Nanobody substitutions against an Azospirillum HNH nuclease domain-containing protein

The target, an HNH nuclease domain-containing protein from Azospirillum, had this sequence: MSRSKLARRRQRLAKFQDDCCFLCGKPLGIEDGGADAPSTHHFIPLSKGGPCNALTNQVVAHRHCNQMIGDRMPTRKEWRRYLKIMWARGFVDTESDAV

The starting binder was this nanobody: QVQLQESGGGSVQAGGSLKLSCAASGRPLSEFTVGWFRQAPGQDREFVATITPVGSTEYADSVKGRFTISRDNAKNTGYLQMNSLKPEDTAVYYCAAINLNLTSSPGSPVYWGQGTQVTVSS

Predicted complex (target, then binder):
């Protein structure tokens, strides 16, 4: 996937997070590059069995926040945030999904 | 398509134990992260535990040391062993199969069971 396609995908994903970092909750930077720039964060780390390319394993975080977290598993608060974001992206439980 | 059926709920006295099961059909459970969530009346659905396909686990702080999540891929079943139960553990418990492998065109990332009631009396 080209860099411009990845950047556009990140922009779409960030809108479901109110343009805020998944990890710290503060606003994402507008420009590419730098510590506050949007970066793809793997919700379940790759080293813990998370898939690299799946949209459902991708949220958006500051580059800095993403680097600092290492391969830590998501916390209870992060699981709640993740599910809220997935519901906003159109992911719902299987019995109530009418889309 | 994945269908999930929880079982093993019921009523126990405080300090007791229950083991919940989550039987999957349609697709191998080994393809999913298995989660357990619970919902008490008047409250939001709460994360309890997860186990990834490679066996990595995470628990809510309120259940650490008391609950153990596991899976048996040969039986296509996930489990939640609940020990030292407290009245505040009373809730409907839901199994979830979480598909983290969806790419460019997402389908349903989470399949839910219908829930099983756990009631803990003081």
């Amino acid at each position: 996937m080209s860099r411009s396609k990845l950047a556009r995908r990140r922009q779409r994903l960030a809108k479901f997070q109110d343009d805020c970092c998944f990890l710290c909750g503060k606003p994402l930077g507008i420009e590419d590059g730098g510590a506050d720039a949007p970066s793809t964060h793997h919700f379940i780390p790759l080293s813990k069995g998370g898939p690299c390319n799946a949209l459902t394993n991708q949220v958006v975080a500051h580059r800095h926040c993403n680097q600092m977290i290492g391969d830590r598993m998501p916390t209870r608060k992060e699981w709640r945030r993740y599910l809220k974001i997935m519901w906003a992206r159109g992911f719902v439980d299987t019995e109530s999904d009418a889309v | 398509q994945v269908q999930l059926q929880e079982s093993g709920g019921g009523s126990v006295q405080a300090g007791g134990s229950l083991k919940l099961s989550c039987a999957a059909s349609g697709r191998p459970l080994s393809e999913f992260t298995v989660g357990w969530f619970r919902q008490a009346p008047g409250q939001d659905r709460e994360f309890v535990a997860t186990i990834t396909p490679v066996g990595s686990t995470e628990y809510a702080d309120s259940v650490k040391g008391r609950f153990t999540i596991s899976r048996d891929n040969a039986k296509n079943t996930g489990y939640l062993q609940m020990n030292s139960l407290k009245p505040e553990d009373t809730a409907v418990y839901y199994c979830a199969a979480i598909n983290l492998n969806l790419t460019s065109s997402p389908g349903s990332p989470v399949y839910w069971g219908q829930g099983t009631q756990v009631t803990v009396s003081s």

Let me begin with the site, numbering sequentially along each chain. The binder's Phe37, Phe47, Thr50 and Ile98 gathered around Trp79 on a target helix. CDR2 lay against the target's loop residues Lys48, Gly49 and Met73, while CDR3 hydrogen-bonded through its backbone to the target's Leu55 and Thr56. Every structure and binding effect here was computed rather than measured. Each variant came from the best design so far, which I'll call the parent.

With L102M and V110T in CDR3, the binder was predicted to bind far less readily. Leu102 had rested on target Thr56 and shared a backbone hydrogen bond with target Leu55, whereas Val110 only grazed the surface. The variant could not be placed reliably. Losing leucine's branched shape was a plausible cause, though the pair left that unproven.

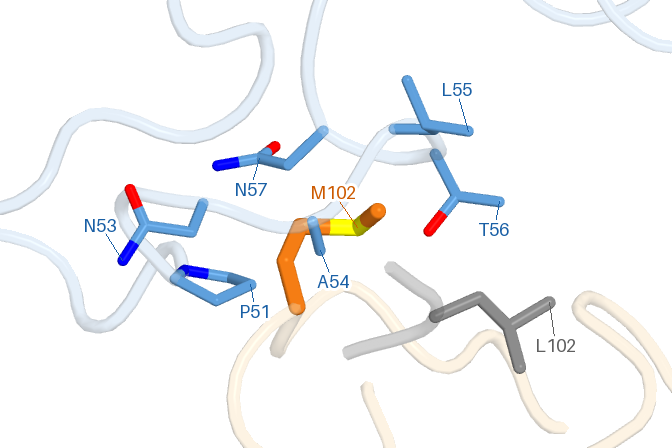
L102M is laid onto the parent's pose near target Leu55 and Thr56, with the old side chain gray, the new one orange and target residues blue. Here and below, any dashes link polar atoms that lie close in one sampled model; the discussion ignores those that don't recur across predictions.

What T103D and S105P did to predicted binding was weaken it. Both CDR3 positions had only brushed the target around Leu55. The pair added a charge and a backbone constraint, but with no dependable pose, the contacts offered no explanation.

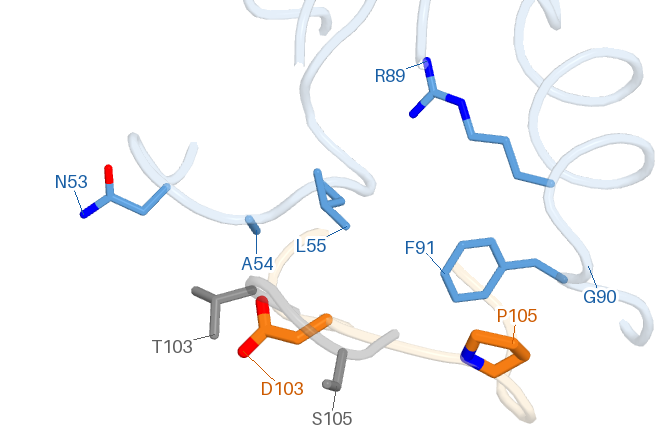
T103D and S105P are shown with target Ala54, Leu55 and Phe91.

S108R weakened modelled binding. Ser108 had just reached target Val92, and the variant found no convincing placement. A long, charged arginine may have been awkward beside that hydrophobic residue.

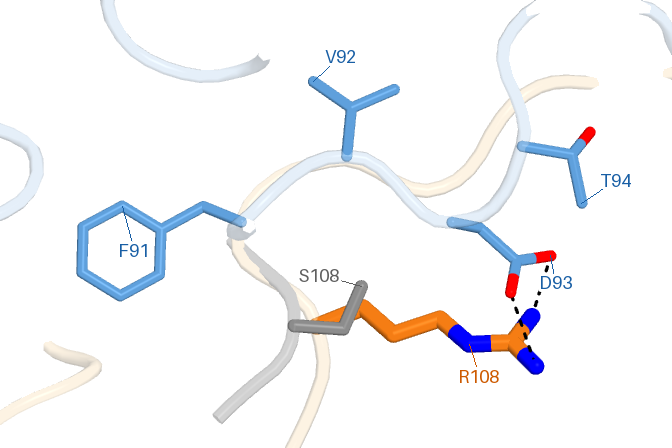
S108R is shown with target Phe91 through Thr94.

If I had to sum up the prediction for S104T with S105P in a word, it'd be worse. Both serines had skimmed target Leu55, and the new complex was uncertain. Threonine and proline both restrict a backbone, which perhaps did not suit this parent's loop.

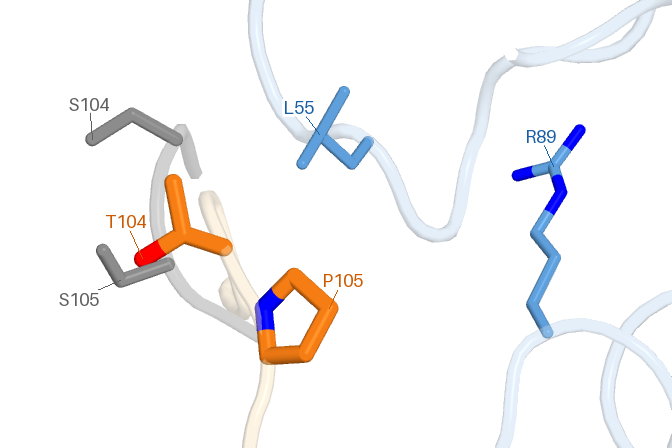
S104T and S105P are laid onto the parent's pose near target Leu55 and Arg89.

Next came T103D with S108R, and the result was a looser predicted binder than the parent. Light contacts near target Ala54 and Val92 gave way to an unresolved pose. Adding aspartate evidently did not rescue the arginine substitution.

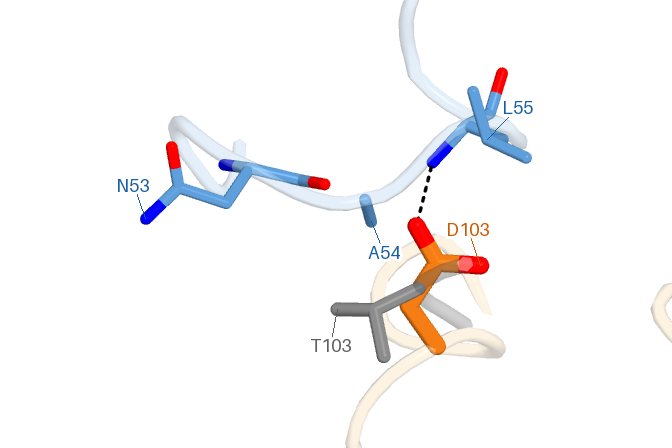
T103D is shown with target Asn53, Ala54 and Leu55.

Bearing S56G and L102V, the binder was expected to bind less strongly. Ser56 in CDR2 had leaned on target Lys48, and Leu102 on target Thr56. Shortening both side chains may have removed packing, although no trustworthy structure emerged to show it.

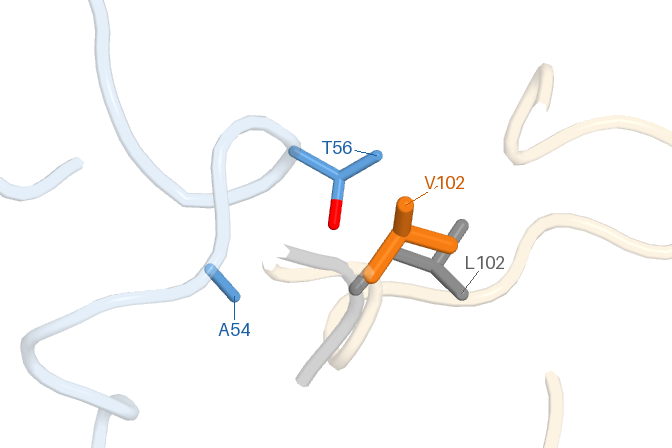
L102V is shown with target Ala54 and Thr56.

Given S104Y and S108M, the binder was predicted to bind less readily. Two small serines at the fringe of the interface, near target Leu55 and Val92, became bulky residues. Those slight contacts, and the doubtful pose that followed, did not explain the loss.

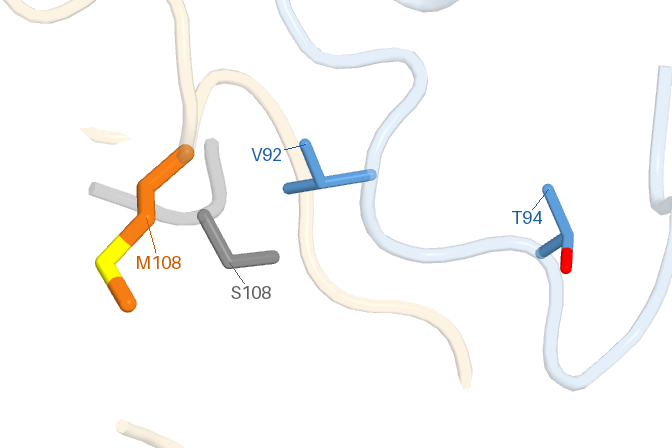
S108M is shown with target Val92 and Thr94.

The computed effect of S56N with L102G was to weaken binding. Asparagine enlarged the residue facing target Lys48, while glycine removed the side chain against target Thr56. No clear pose resulted, possibly because a more flexible CDR3 held its backbone hydrogen bonds poorly.

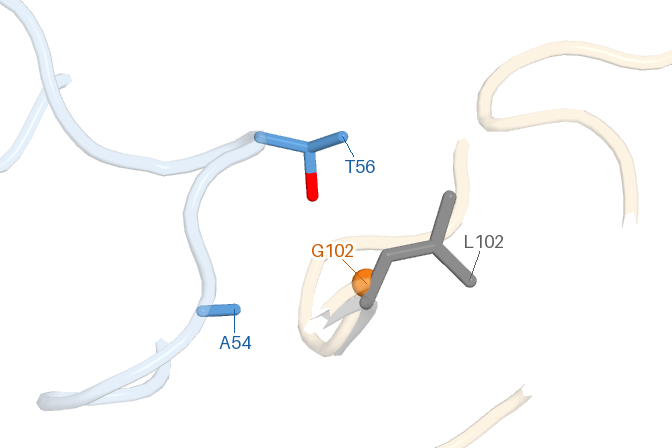
L102G is laid onto the parent's pose near target Ala54 and Thr56.

L100W with P109V weakened predicted binding. Leu100 had nestled among target Ile44, Pro51 and Asn57, and Pro109 against target Thr56 and Phe91. Tryptophan may have been too large for its niche, but the variant's placement was unreliable. The starting design remained the parent.

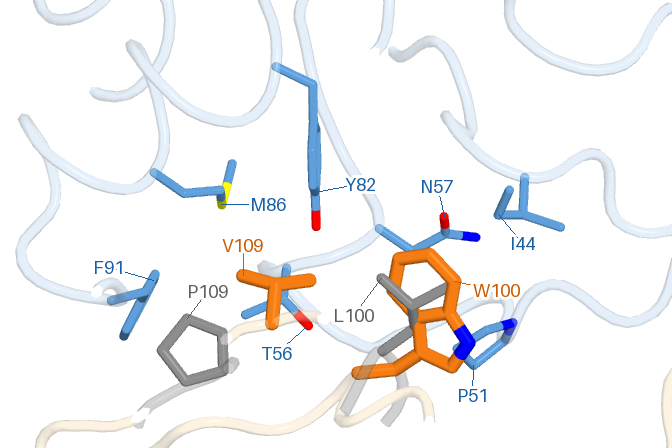
L100W and P109V are shown with target Ile44, Pro51, Thr56 and Phe91.

If I had to sum up E58S with N99D, I'd say much better predicted binding. Ser58 in CDR2 lay against target Met73, as glutamate had, and Asp99 in CDR3 kept the backbone hydrogen bond to target Thr56. These unchanged contacts did not explain the gain. Moving a negative charge between the loops may have helped, but neither substitution was tested alone. Both were carried forward.

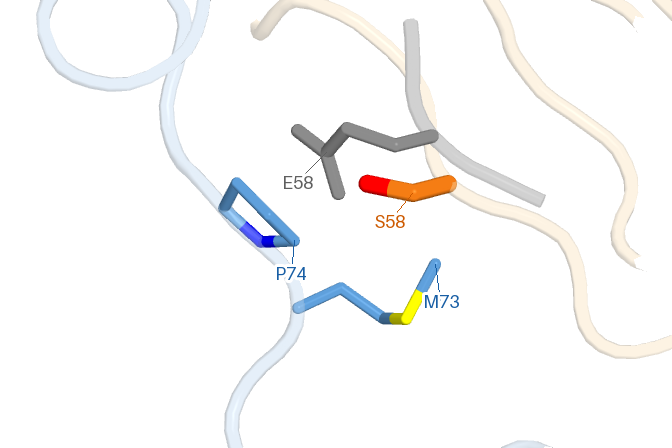
E58S is shown with target Met73 and Pro74.

I98P and T103S were evaluated on this new parent, and gave a far looser predicted binder. Ile98 had pressed against target Trp79, and Thr103 by now against target Ala54. The complex became uncertain. Proline could have disturbed both the hydrophobic packing and the base of CDR3, while serine gave up a methyl group.

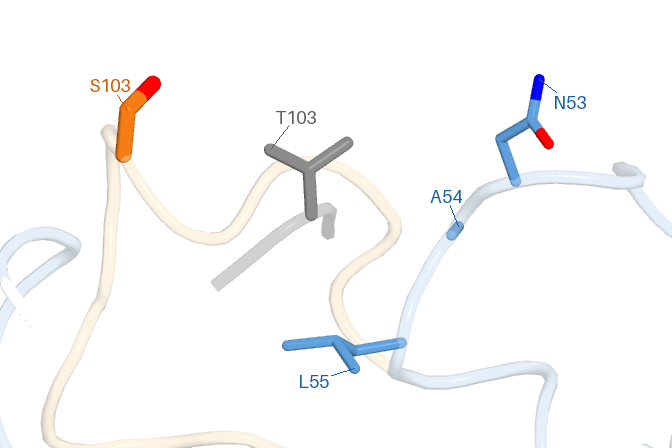
T103S is laid onto the parent's pose near target Asn53, Ala54 and Leu55.

Bearing L100V and S105D, the binder was modelled as binding much less strongly, and had no credible pose. Valine may have fallen short of target Ile44 and Pro51, which leucine had reached. Aspartate also put a negative charge where Ser105 had grazed target Asp93, so repulsion was another possibility.

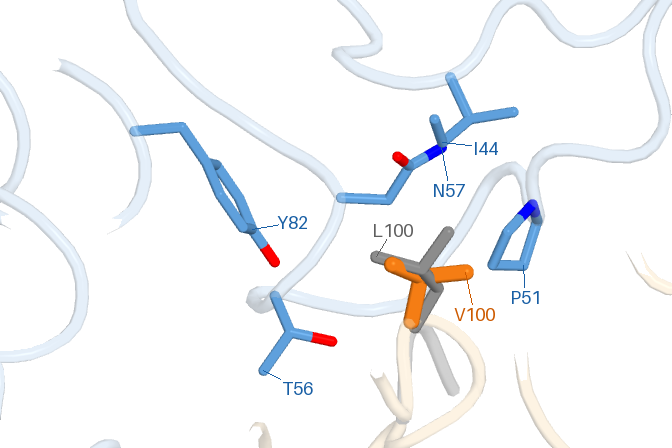
L100V is shown with target Ile44, Pro51 and Asn57.

With L102F alone, the binder was predicted to bind far less readily. The parent's Leu102 packed against target Thr56 and made backbone hydrogen bonds to both it and Leu55. The variant could not be positioned with confidence. Since phenylalanine is also hydrophobic, I inferred that size and shape mattered here.

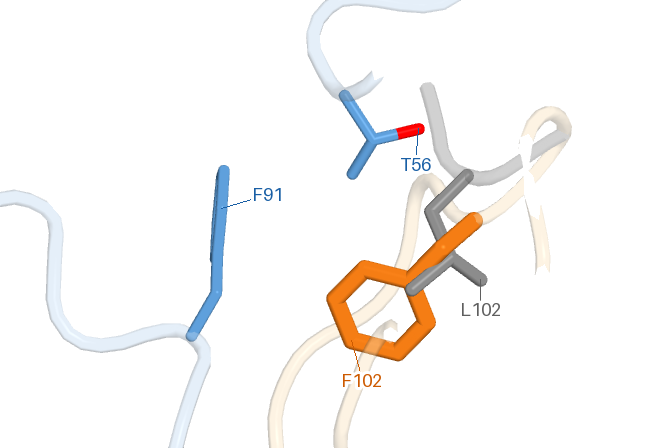
L102F is shown with target Thr56 and Phe91.

What S58R and S105A did to computed binding was weaken it greatly. Arginine replaced a small residue against target Met73, and alanine removed a hydroxyl near target Val92 and Asp93. Bulk or positive charge at binder position 58 may have been responsible, but the pose was too uncertain to tell.

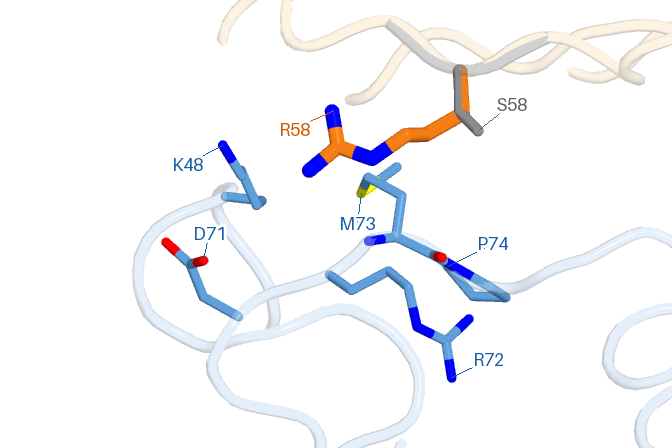
S58R is laid onto the parent's pose near target Lys48, Arg72 and Met73.

S58P with S105R sharply weakened predicted binding. Again no reliable complex emerged. Proline may have distorted the binder's backbone beside target Met73, or arginine may have crowded the approach to target Val92 and Asp93.

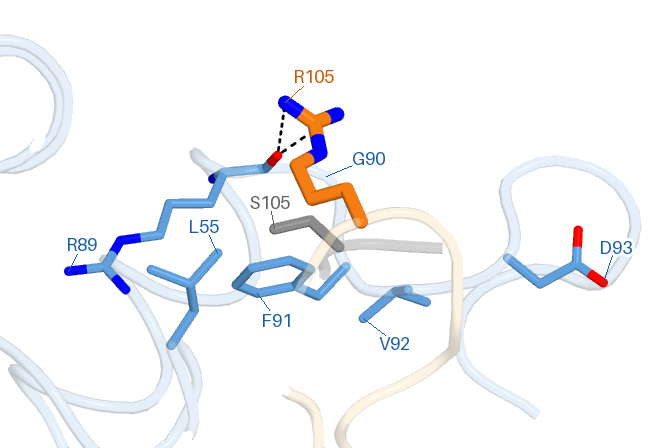
S105R is shown with target Leu55 and Arg89 through Asp93.

My one word for the prediction on P53T with S105P would be better. Pro53 in CDR2 had made no lasting contact, and Thr53 only brushed target Gly49, but binder Thr52 and Val54 gained packing against target Lys48. Pro105 settled onto target Phe91 and Asp93, where serine had made only glancing contact. A proline ring suits an aromatic neighbour, yet S105P had appeared in two losing pairs, so any benefit probably depended on the surrounding sequence. Both substitutions passed into the new parent.

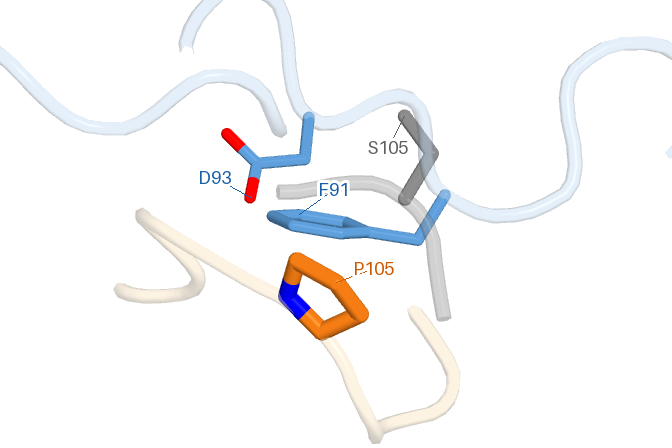
S105P is shown with target Phe91 and Asp93, the old binder laid onto the new pose.

Then P109L was evaluated, and gave a tighter predicted binder than the parent. Leucine kept proline's contacts with target Thr56 and Met86, reached target Tyr82, and formed a backbone hydrogen bond with target Val92. Unlike proline, leucine has an amide hydrogen to donate, which plausibly allowed that pairing. Elsewhere, binder Leu4 gained a hydrogen bond to target Ser96, and binder Pro105 reached target Arg89 and Gly90. The binder's Thr52, Thr103 and Trp112 lost packing against target Lys48, Ala54 and Leu83, respectively. This variant became the parent.

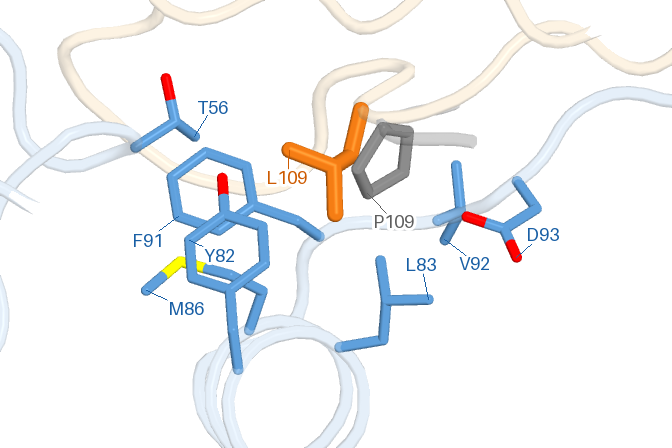
P109L is shown with target Thr56, Tyr82, Met86 and Val92.

Bearing L100R and N101Y, the binder was expected to bind much less strongly. Both positions had made backbone hydrogen bonds to target Thr56. Now the binder sat differently, with Arg100 retaining only target Pro51 and Tyr101 making no persistent contact. A charge in leucine's largely hydrophobic niche may have helped displace the loop.

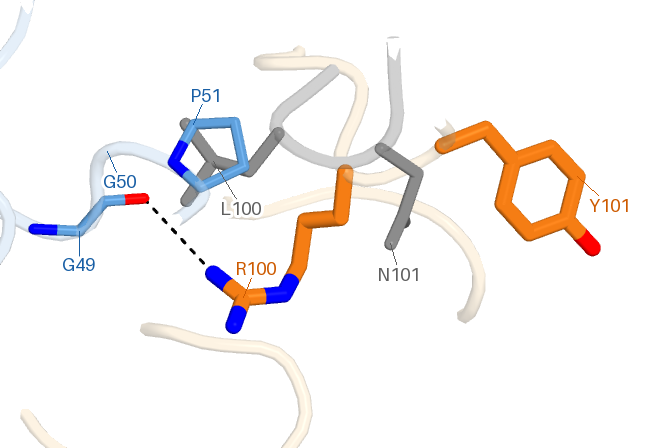
L100R and N101Y are shown with target Gly49, Gly50 and Pro51, the old binder laid onto the new pose.

With Y111W, the binder was predicted to bind about as before. Either aromatic residue at this end of CDR3 rested against target Thr94, so the larger ring apparently added little. The parent kept its tyrosine.

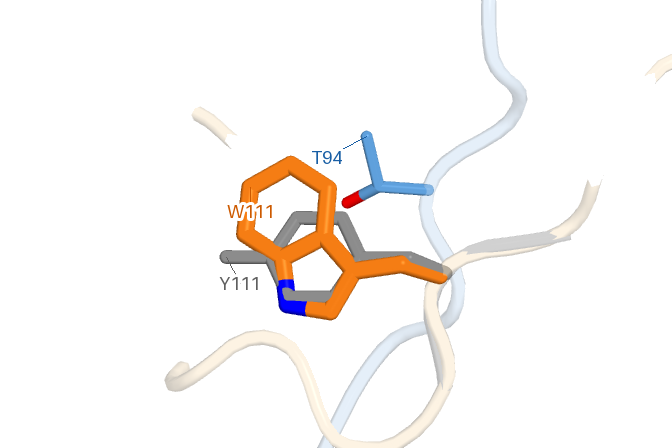
Y111W is shown with target Thr94.

The best design therefore carried P53T, E58S, N99D, S105P and P109L, and was predicted to bind far better than the start, through a confidently modelled interface. Its sequence was: QVQLQESGGGSVQAGGSLKLSCAASGRPLSEFTVGWFRQAPGQDREFVATITTVGSTSYADSVKGRFTISRDNAKNTGYLQMNSLKPEDTAVYYCAAIDLNLTSPPGSLVYWGQGTQVTVSS

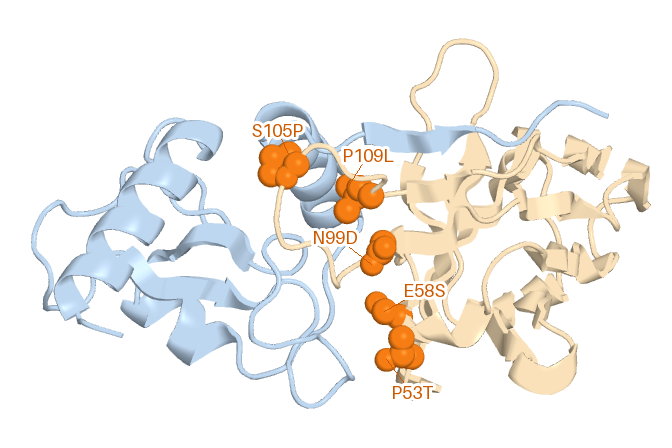
The whole final complex is shown with the target pale blue, the binder pale orange and the substituted side chains as orange spheres.

So what did this target want? The predictions favored a binder that surrounded target Trp79 with a largely hydrophobic patch, made of Phe37, Phe47, Thr50 and Ile98, and paired its backbone with two target loops. Binder residues 99 to 102 hydrogen-bonded around target Leu55 and Thr56, while the stretch from binder Gly107 to Trp112 ran along target Val92 to Ser96.

Among the binder's side chains, they favored leucine at 100, 102 and 109, with single substitutions supporting the latter two. They also favored a small serine at 58 together with aspartate at 99 and, in that background, threonine at 53 together with proline at 105. Either tyrosine or tryptophan served at 111. They argued against phenylalanine at 102 and, in the starting design, arginine at 108. Less certainly, because the evidence came from pairs, they argued against proline at 58 or 98, arginine at 58, and shrinking, enlarging or charging the leucine at 100.